# Side-chain edits in a nanobody designed against CopC

Target, the copper resistance protein CopC from Methylobacteriaceae: MRFLLRPVALAAVLAFASPSLAAGPNGGQTTVADGHPIEFVATDTGVTFFVTGEDGKPAETAGLSAKAFVQAGGKTETLTLKPAAPNKLVADLKAPMPSGAKVVLSTKVHGHNIQARFEKQ

Starting binder, a nanobody (VHH) of 118 residues: QWQLVESGGGLVQAGGSLRLSCTASGFIFSDFTAGWYRQTAGNEREWVAFILRNGFTLYADSVKGRFTISRDNAKNTVYLQMNSLKPEDTAVYYCATFRPGPNYYRSWGQGTPVTVSS

Here is the predicted structure of the unmutated complex.
């Protein structure tokens, strides 16, 4: 039981608790955010998020505005994501994302604001 | 009025099994994506297993191969079969449903406690 390691007074720390993740079909990490499966894939040169709708089909990303917030080494970087057909949100990286970086995707899918949390392996 | 009622929680020894049920009333279940979440003290609820409207299933890595989610739309019920239980599976388990589209709506059950003793 690990509840003894998390003081109640640190509410901001609780907002960044470790995400529940599954291996994804494109070699990345999948989480579920407000009923939407989302997979995060990072290479040395870029990131891709694959967005699935509640119906289990690809959710088209055309016209979406999306950001990814990347926290590593005490610093936060914001990536502006652009859509790539049919269901991808992408950005280039100037340098490989460090292992252990905390990543939060923020976007709107099918009229729902979602935040999906990942941890770079 | 819309309700989700969970059942099947309890105390079980490590290596044992439990089957959780979540029955919806007041709405047509087949229109919804459903999932199971769990929560330990001091932590946010985390998803465990999901079943999408098309029947596709997803599992968190921590439970994959041990837990199976299924649904019976005729009974408005979603199930979580939990096998090979471990002490770290101890949590309050919540059923959730998600309605797609412009009338998005998320419903939670009241939770069913599961304790796995070593």
């Amino acid at each position: 039981m690990r509840f003894l390691l998390r003081p109640v007074a640190l509410a901001a720390v609780l907002a960044f608790a470790s995400p529940s993740l599954a291996a994804g079909p494109n070699g990345g990490q999948t989480t579920v955010a407000d009923g939407h499966p989302i997979e995060f894939v990072a290479t040395d040169t870029g990131v891709t998020f694959f967005v699935t709708g509640e119906d289990g089909k690809p959710a088209e990303t055309a016209g979406l505005s999306a950001k990814a917030f990347v926290q590593a080494g005490g610093k936060t970087e914001t990536l502006t994501l652009k859509p790539a057909a049919p269901n991808k949100l992408v950005a280039d990286l100037k340098a490989p994302m460090p292992s252990g970086a905390k990543v939060v995707l923020s976007t709107k899918v099918h009229g729902h604001n979602i935040q999906a949390r990942f941890e770079k392996q | 009025q819309w309700q989700l009622v969970e059942s099947g929680g309890g105390l079980v020894q490590a290596g044992g099994s439990l089957r959780l049920s979540c029955t919806a009333s007041g709405f047509i279940f087949s229109d919804f994506t459903a999932g199971w979440y769990r929560q330990t003290a001091g932590n946010e609820r985390e998803w465990v297993a999901f079943i999408l409207r098309n029947g596709f299933t997803l599992y968190a890595d921590s439970v994959k191969g041990r837990f199976t989610i299924s649904r019976d739309n005729a009974k408005n019920t979603v199930y979580l079969q939990m096998n090979s239980l471990k002490p770290e599976d101890t949590a309050v388990y919540y059923c959730a449903t998600f309605r797609p589209g412009p009338n998005y709506y998320r419903s939670w059950g009241q939770g069913t406690p599961v304790t796995v003793s070593s």

The site on CopC combined small or nonpolar residues (T31, V32, G35 and P37) with acidic loop residues (D34, E54 and D55), flanked by S20 to A23 and by H110 and H112. In the starting design, binder framework residues W47 and D61 hydrogen-bonded to the S20 to A23 stretch. CDR2 covered the nonpolar patch and reached target D55, CDR1 met target E54, and CDR3 lay against target D34, G35, E54 and H112. Numbering is sequential along each chain and follows no antibody scheme.

All structures were computed, and every effect on binding was judged from a prediction model's assessment of the interface rather than measured. Each trial was compared with its parent, the best design up to that point.

## Trial 1: L52→Y

Binder L52, in CDR2, rested against target P37 and G56. Replacing it with tyrosine gave a large predicted loss, and the nanobody could no longer be placed reliably on the target. The space that held leucine was probably too tight for a rigid aromatic ring.

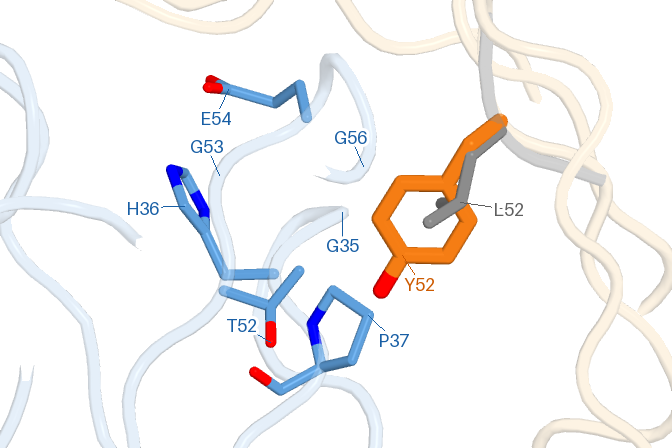
L52→Y laid onto the parent's pose near target P37 and G56, with the old side chain gray, the new one orange and target residues blue. Each close-up shows one of several predicted models, with close polar atoms joined by dashes; the discussion ignores those that don't recur across predictions.

## Trial 2: R99→Q

Glutamine replaced binder R99, a CDR3 residue with no consistent target contact. Computed binding went down sharply, leaving no dependable model of the complex. Direct contacts did not explain this; the arginine may have shaped the loop or supplied positive charge near an acidic site.

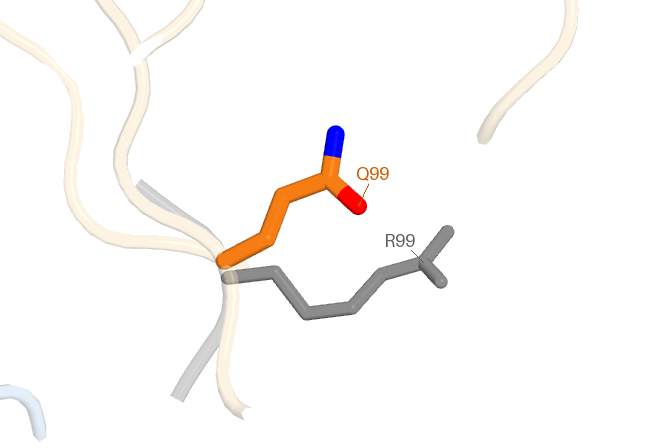
R99→Q on the parent's pose, with no target residue close enough to draw.

## Trial 3: F50→H, R99→Q and G101→H

In the parent, binder F50 covered target V32 and G35, binder R99 lacked a steady partner, and binder G101 grazed target E54 and H110. Together the edits were predicted to destabilize the complex greatly, and its geometry became uncertain. R99→Q had done similar damage alone, so the histidines could not be judged.

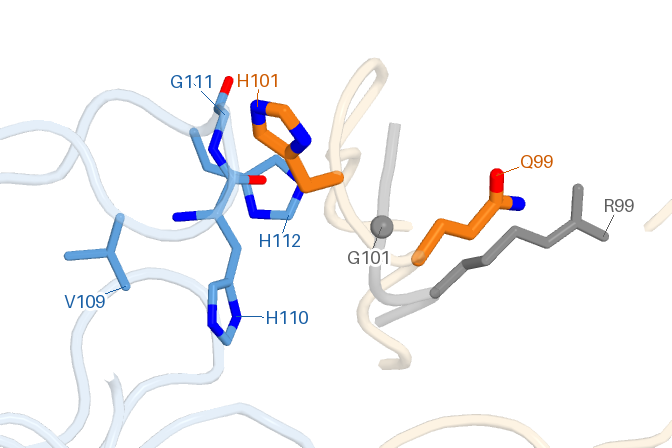
G101→H and R99→Q on the parent's pose, near target H110 and H112.

## Trial 4: G101→R

Binder G101, which only brushed target E54 and H110 from CDR3, became arginine. The result was a predicted gain, and the variant became the parent. The new side chain lay against target H110. Its length presumably reached surface that glycine could not, and its charge may have suited the nearby acids, although it formed no salt bridge.

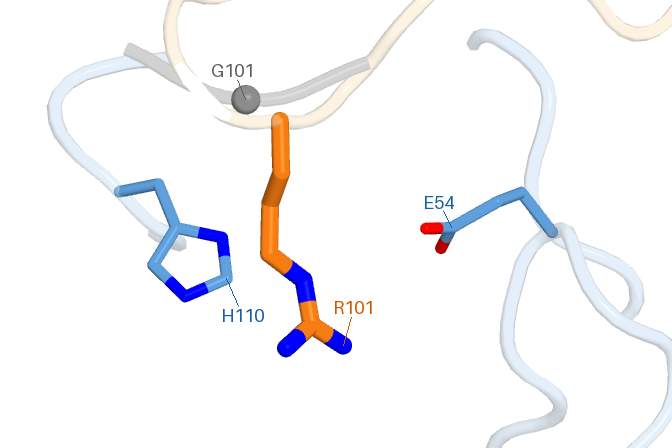
G101→R with target E54 and H110.

## Trial 5: R53→H

Histidine was placed at binder R53, a CDR2 residue that held target E54 through packing, a salt bridge and a hydrogen bond between backbones. A large predicted loss followed, with no well-defined binding mode. Shorter and mostly neutral, histidine probably could not reproduce arginine's reach or charge at this acidic loop.

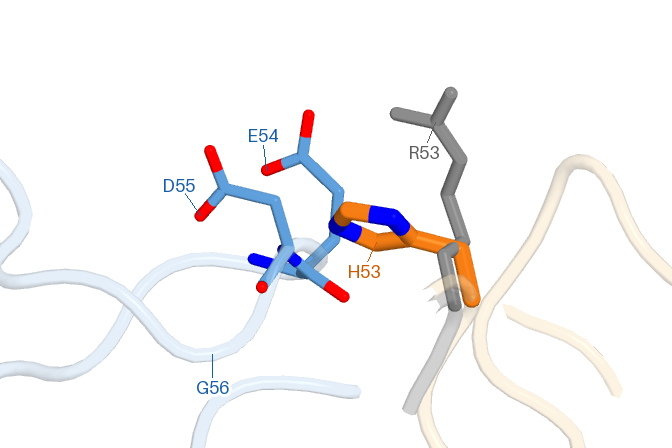
R53→H on the parent's pose, beside target E54, D55 and G56.

## Trial 6: F50→W, R53→K and P100→R

Binder F50 had contacted target V32 and G35, binder R53 had paired with target E54, and binder P100 had leaned on target H36 and E54. Computed binding fell steeply, and the new contacts could not be trusted. Lysine kept the positive charge, so altered reach or crowding by the two larger residues were plausible causes, none of them isolated.

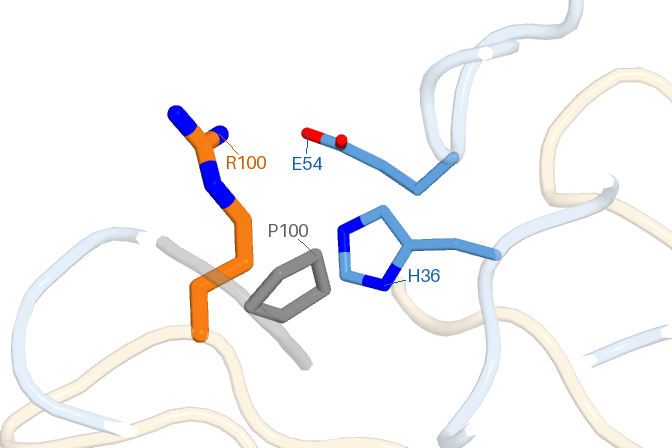
P100→R on the parent's pose, near target H36 and E54.

## Trial 7: L58→I

Binder L58, which touched target P37 from CDR2, was exchanged for its isomer isoleucine. Computed binding was essentially unchanged, and the parent was kept. Isoleucine met the same proline, suggesting that this nonpolar contact was insensitive to where the side chain branched.

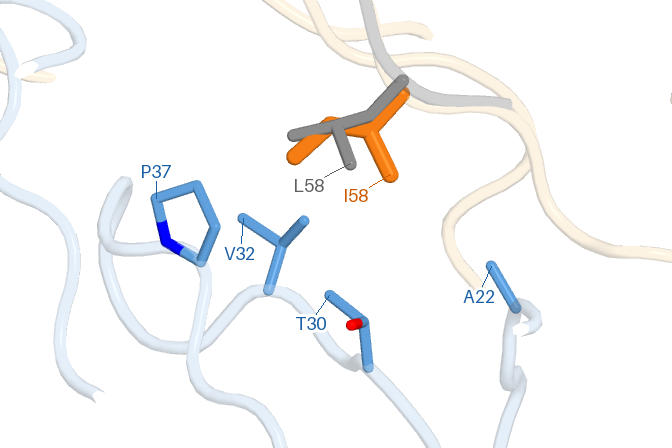
L58→I with target T30, V32 and P37.

## Trial 8: T33→L

Leucine replaced binder T33, the CDR1 residue lying against target E54. The edit was predicted to destabilize the complex and was not retained. Leucine still touched E54, but binder R101 lost target H110 while binder W47 picked up target A22. The larger side chain may have shifted the nanobody at the expense of CDR3.

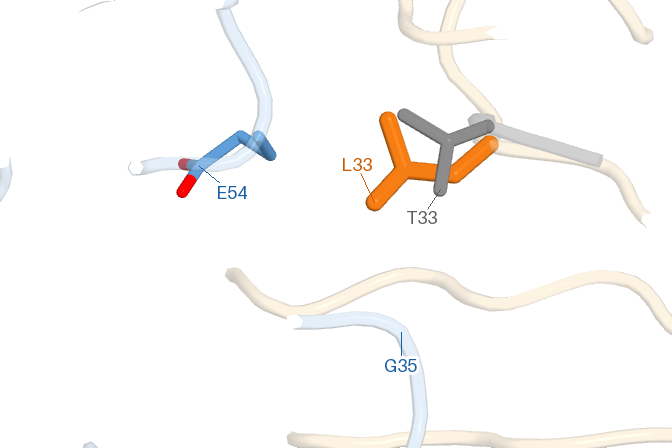
T33→L with target G35 and E54.

## Trial 9: T33→M, P100→S and R106→K

Binder T33 and P100 both bordered target E54, with P100 also meeting target H36, while binder R106 formed a salt bridge with target D34. The combination brought a large predicted loss and an unresolved interface. Given the leucine result, extra bulk at position 33 was a reasonable suspect, though this trial could not separate the edits.

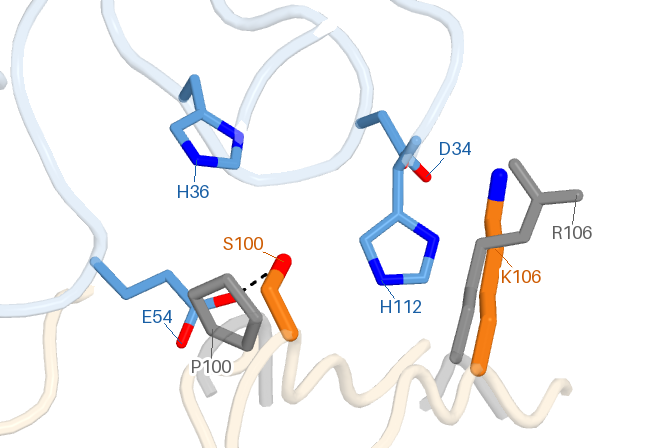
P100→S and R106→K with target D34, H36, E54 and H112.

## Trial 10: L52→H, R101→L and R106→H

Binder L52, R101 and R106 had engaged target P37, H110 and D34, respectively, the last through a salt bridge. With all three replaced, computed binding went far down and no reliable arrangement emerged. Removing two positive charges near an acidic site could have contributed, as could putting a polar ring against the proline.

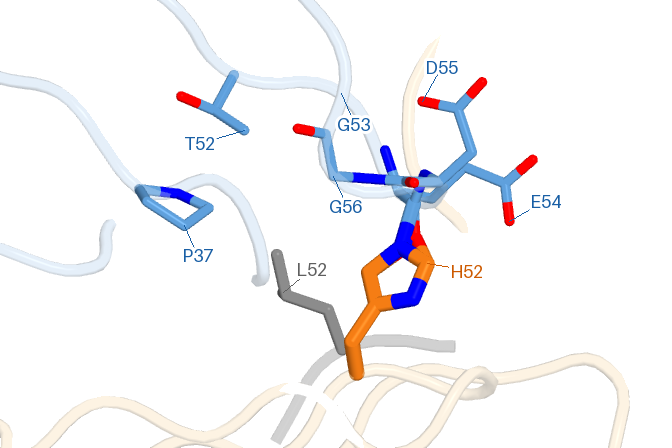
L52→H with target P37 and T52 to G56.

## Trial 11: P100→S

Serine alone replaced binder P100, which had rested on target H36 and E54. This edit was predicted to stabilize the complex and was carried forward. S100 hydrogen-bonded to target E54 through both backbone and side chain, and binder L52 gained contact with target G56. Proline has neither a backbone NH nor a hydroxyl, so serine probably helped by offering donors to an acidic residue that proline could only touch.

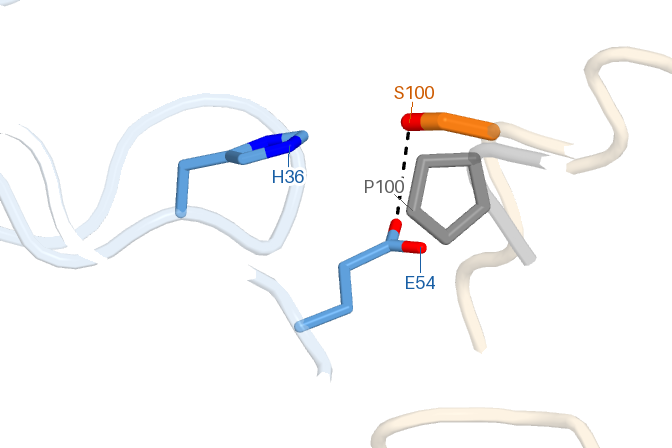
P100→S with target H36 and E54.

## Trial 12: R53→Y

In this parent, binder R53 lay along target E54 and D55 and shared a backbone hydrogen bond with E54. Tyrosine there caused a large predicted loss, leaving the nanobody's position in doubt. As with histidine, a ring seemed a poor substitute for a flexible cation beside two acids, even though this parent showed no salt bridge there.

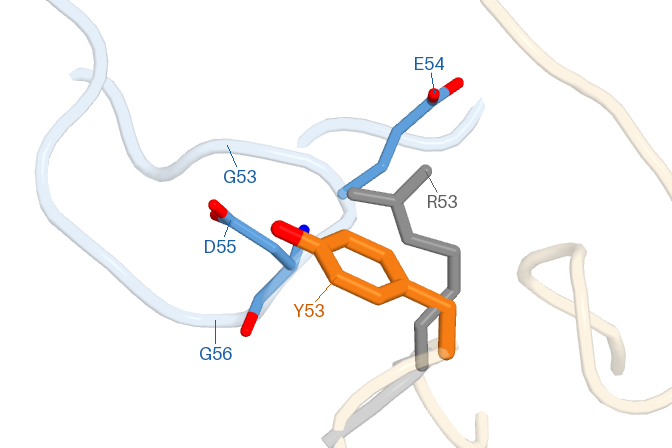
R53→Y on the parent's pose, beside target G53 to G56.

## Trial 13: R99→E

Binder R99, now in marginal contact with target E54, had its charge reversed. Computed binding dropped heavily, and no trustworthy complex was obtained. Repulsion from E54 was possible, but neutral glutamine had also fared badly, so the loss of arginine's own charge or structural role was the more general explanation.

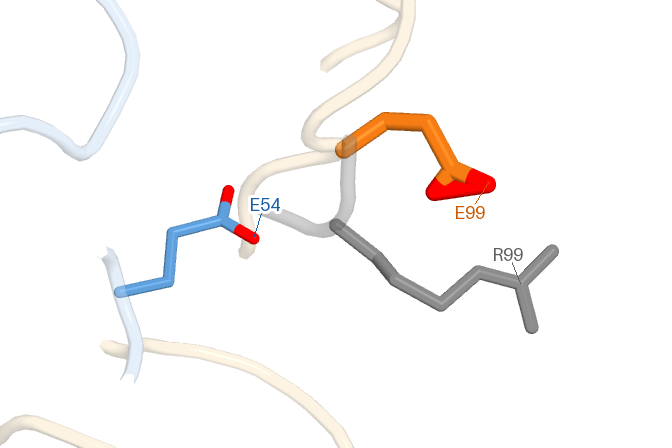
R99→E on the parent's pose, near target E54.

## Trial 14: T33→N, F50→T and R101→N

Small polar residues replaced binder T33 (against target E54), binder F50 (over target V32 and G35) and binder R101 (against target H110). The predicted loss was large, and the interface could not be modelled with confidence. Reduced nonpolar cover and a lost positive charge may both have mattered, but no single edit could be blamed.

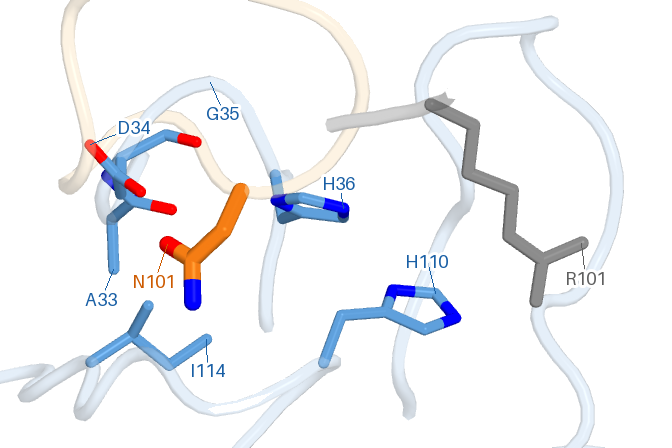
R101→N on the parent's pose, near target D34, H36 and H110.

## Trial 15: T33→K, Y59→G and F98→N

Binder T33 adjoined target E54, binder Y59 skimmed target A22, and binder F98 covered target D34 and G35. These edits were predicted to destabilize the complex severely, and no clear docking remained. Any attraction between lysine and E54 was apparently outweighed, perhaps by its bulk or by the removal of two aromatic side chains.

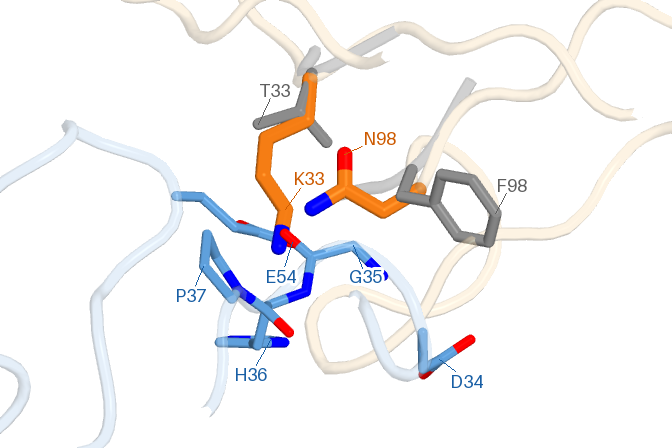
T33→K and F98→N on the parent's pose, near target D34, G35 and E54.

## Trial 16: N103→T

Binder N103, in CDR3, had no lasting contact with the target. Threonine produced neither a predicted gain nor a loss, so the parent stood. The new residue also stayed out of the interface, which probably explained why one small polar side chain served as well as the other.

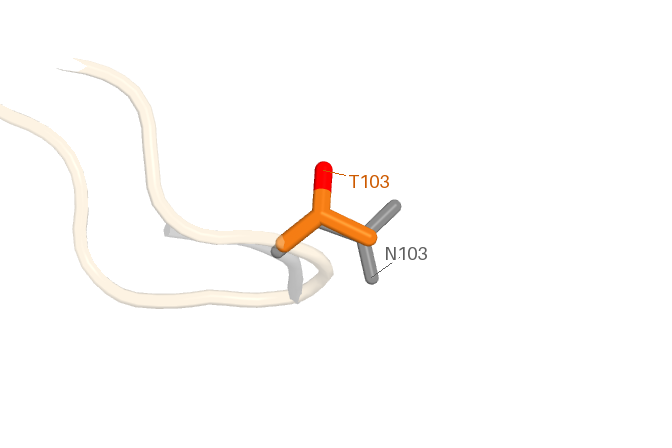
N103→T, with no target residue close enough to draw.

## Trial 17: T33→N

Asparagine was introduced by itself at binder T33, next to target E54. Computed binding went down sharply, with no settled orientation for the nanobody. This edit could therefore have sufficed for the result of trial 14. Since both leucine and asparagine were disfavored, threonine's compact, branched shape appeared to matter more than polarity alone.

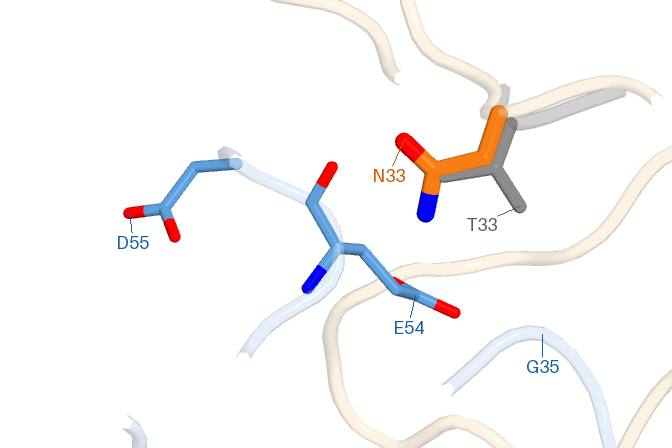
T33→N on the parent's pose, near target G35, E54 and D55.

## Trial 18: F56→T, Y105→R and R106→K

Binder F56 in CDR2 and Y105 in CDR3 had no persistent target contacts, whereas binder R106 was salt-bridged to target D34. The three edits gave a predicted gain and all entered the parent. K106 preserved the bridge, and T56 and R105 still lacked steady partners. Elsewhere, binder R53 regained its salt bridge with target E54, and binder L52 lost target G56. Added positive charge or a small adjustment of the loops may have helped, but the benefit could be assigned only to the set.

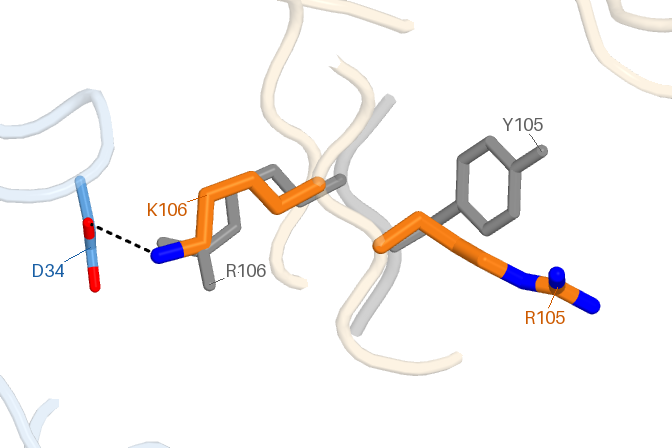
R106→K and Y105→R with target D34.

## Trial 19: F50→L, L52→N and R53→A

Within the binder's CDR2, F50 sat over target V32 and G35, L52 met target P37, and R53 engaged target E54 and D55. Replacing all three led to a large predicted loss and an indeterminate binding mode. The edits reduced nonpolar surface and removed a salt-bridging side chain, probably weakening neighboring contacts at once.

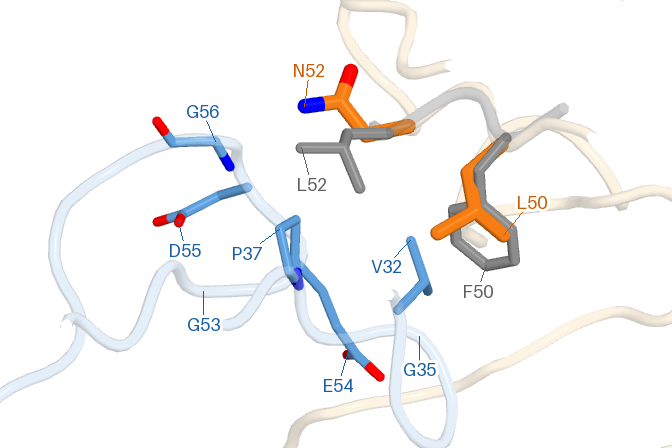
F50→L and L52→N on the parent's pose, near target V32, G35 and P37.

## The resulting design and the preferences of the site

The best design was that of trial 18, which differed from the start by F56→T, P100→S, G101→R, Y105→R and R106→K. Its computed binding was far better than that of the starting design, and its interface was predicted with confidence.

Final sequence: QWQLVESGGGLVQAGGSLRLSCTASGFIFSDFTAGWYRQTAGNEREWVAFILRNGTTLYADSVKGRFTISRDNAKNTVYLQMNSLKPEDTAVYYCATFRSRPNYRKSWGQGTPVTVSS

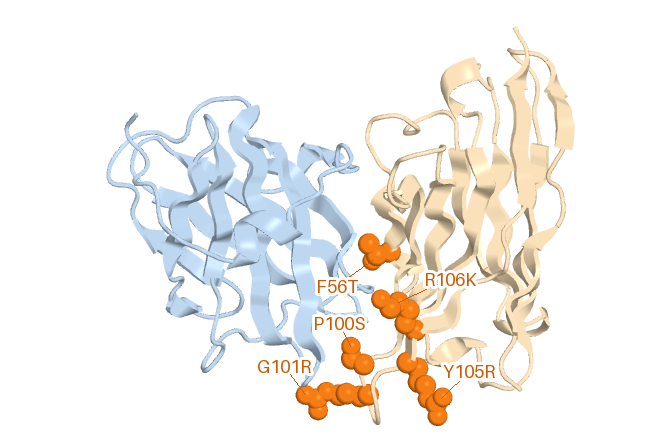
The final complex, with the target pale blue, the binder pale orange and side chains that differ from the start as orange spheres.

The predictions favored a closely fitted nonpolar center bordered by cations and hydrogen-bond donors. In the center, aromatic binder residues F50 and F98 covered target V32, D34 and G35, while aliphatic L52 and L58 met target P37, with isoleucine equally acceptable at 58. The phenylalanines were never edited alone, so their importance was inferred mainly from contacts. Binder W47, N54, D61 and Y104 also carried the modelled interface but were never varied.

Around that center, target E54 was best served by a compact threonine at binder position 33, arginine at 53 and a hydrogen-bonding serine at 100. Target D34 paired with lysine or arginine at binder position 106, and target H110 with the long arginine at 101. The predictions argued against tyrosine at binder position 52, rings at 53, larger side chains at 33, and neutralizing or reversing binder R99, which mattered despite making almost no contact with the target.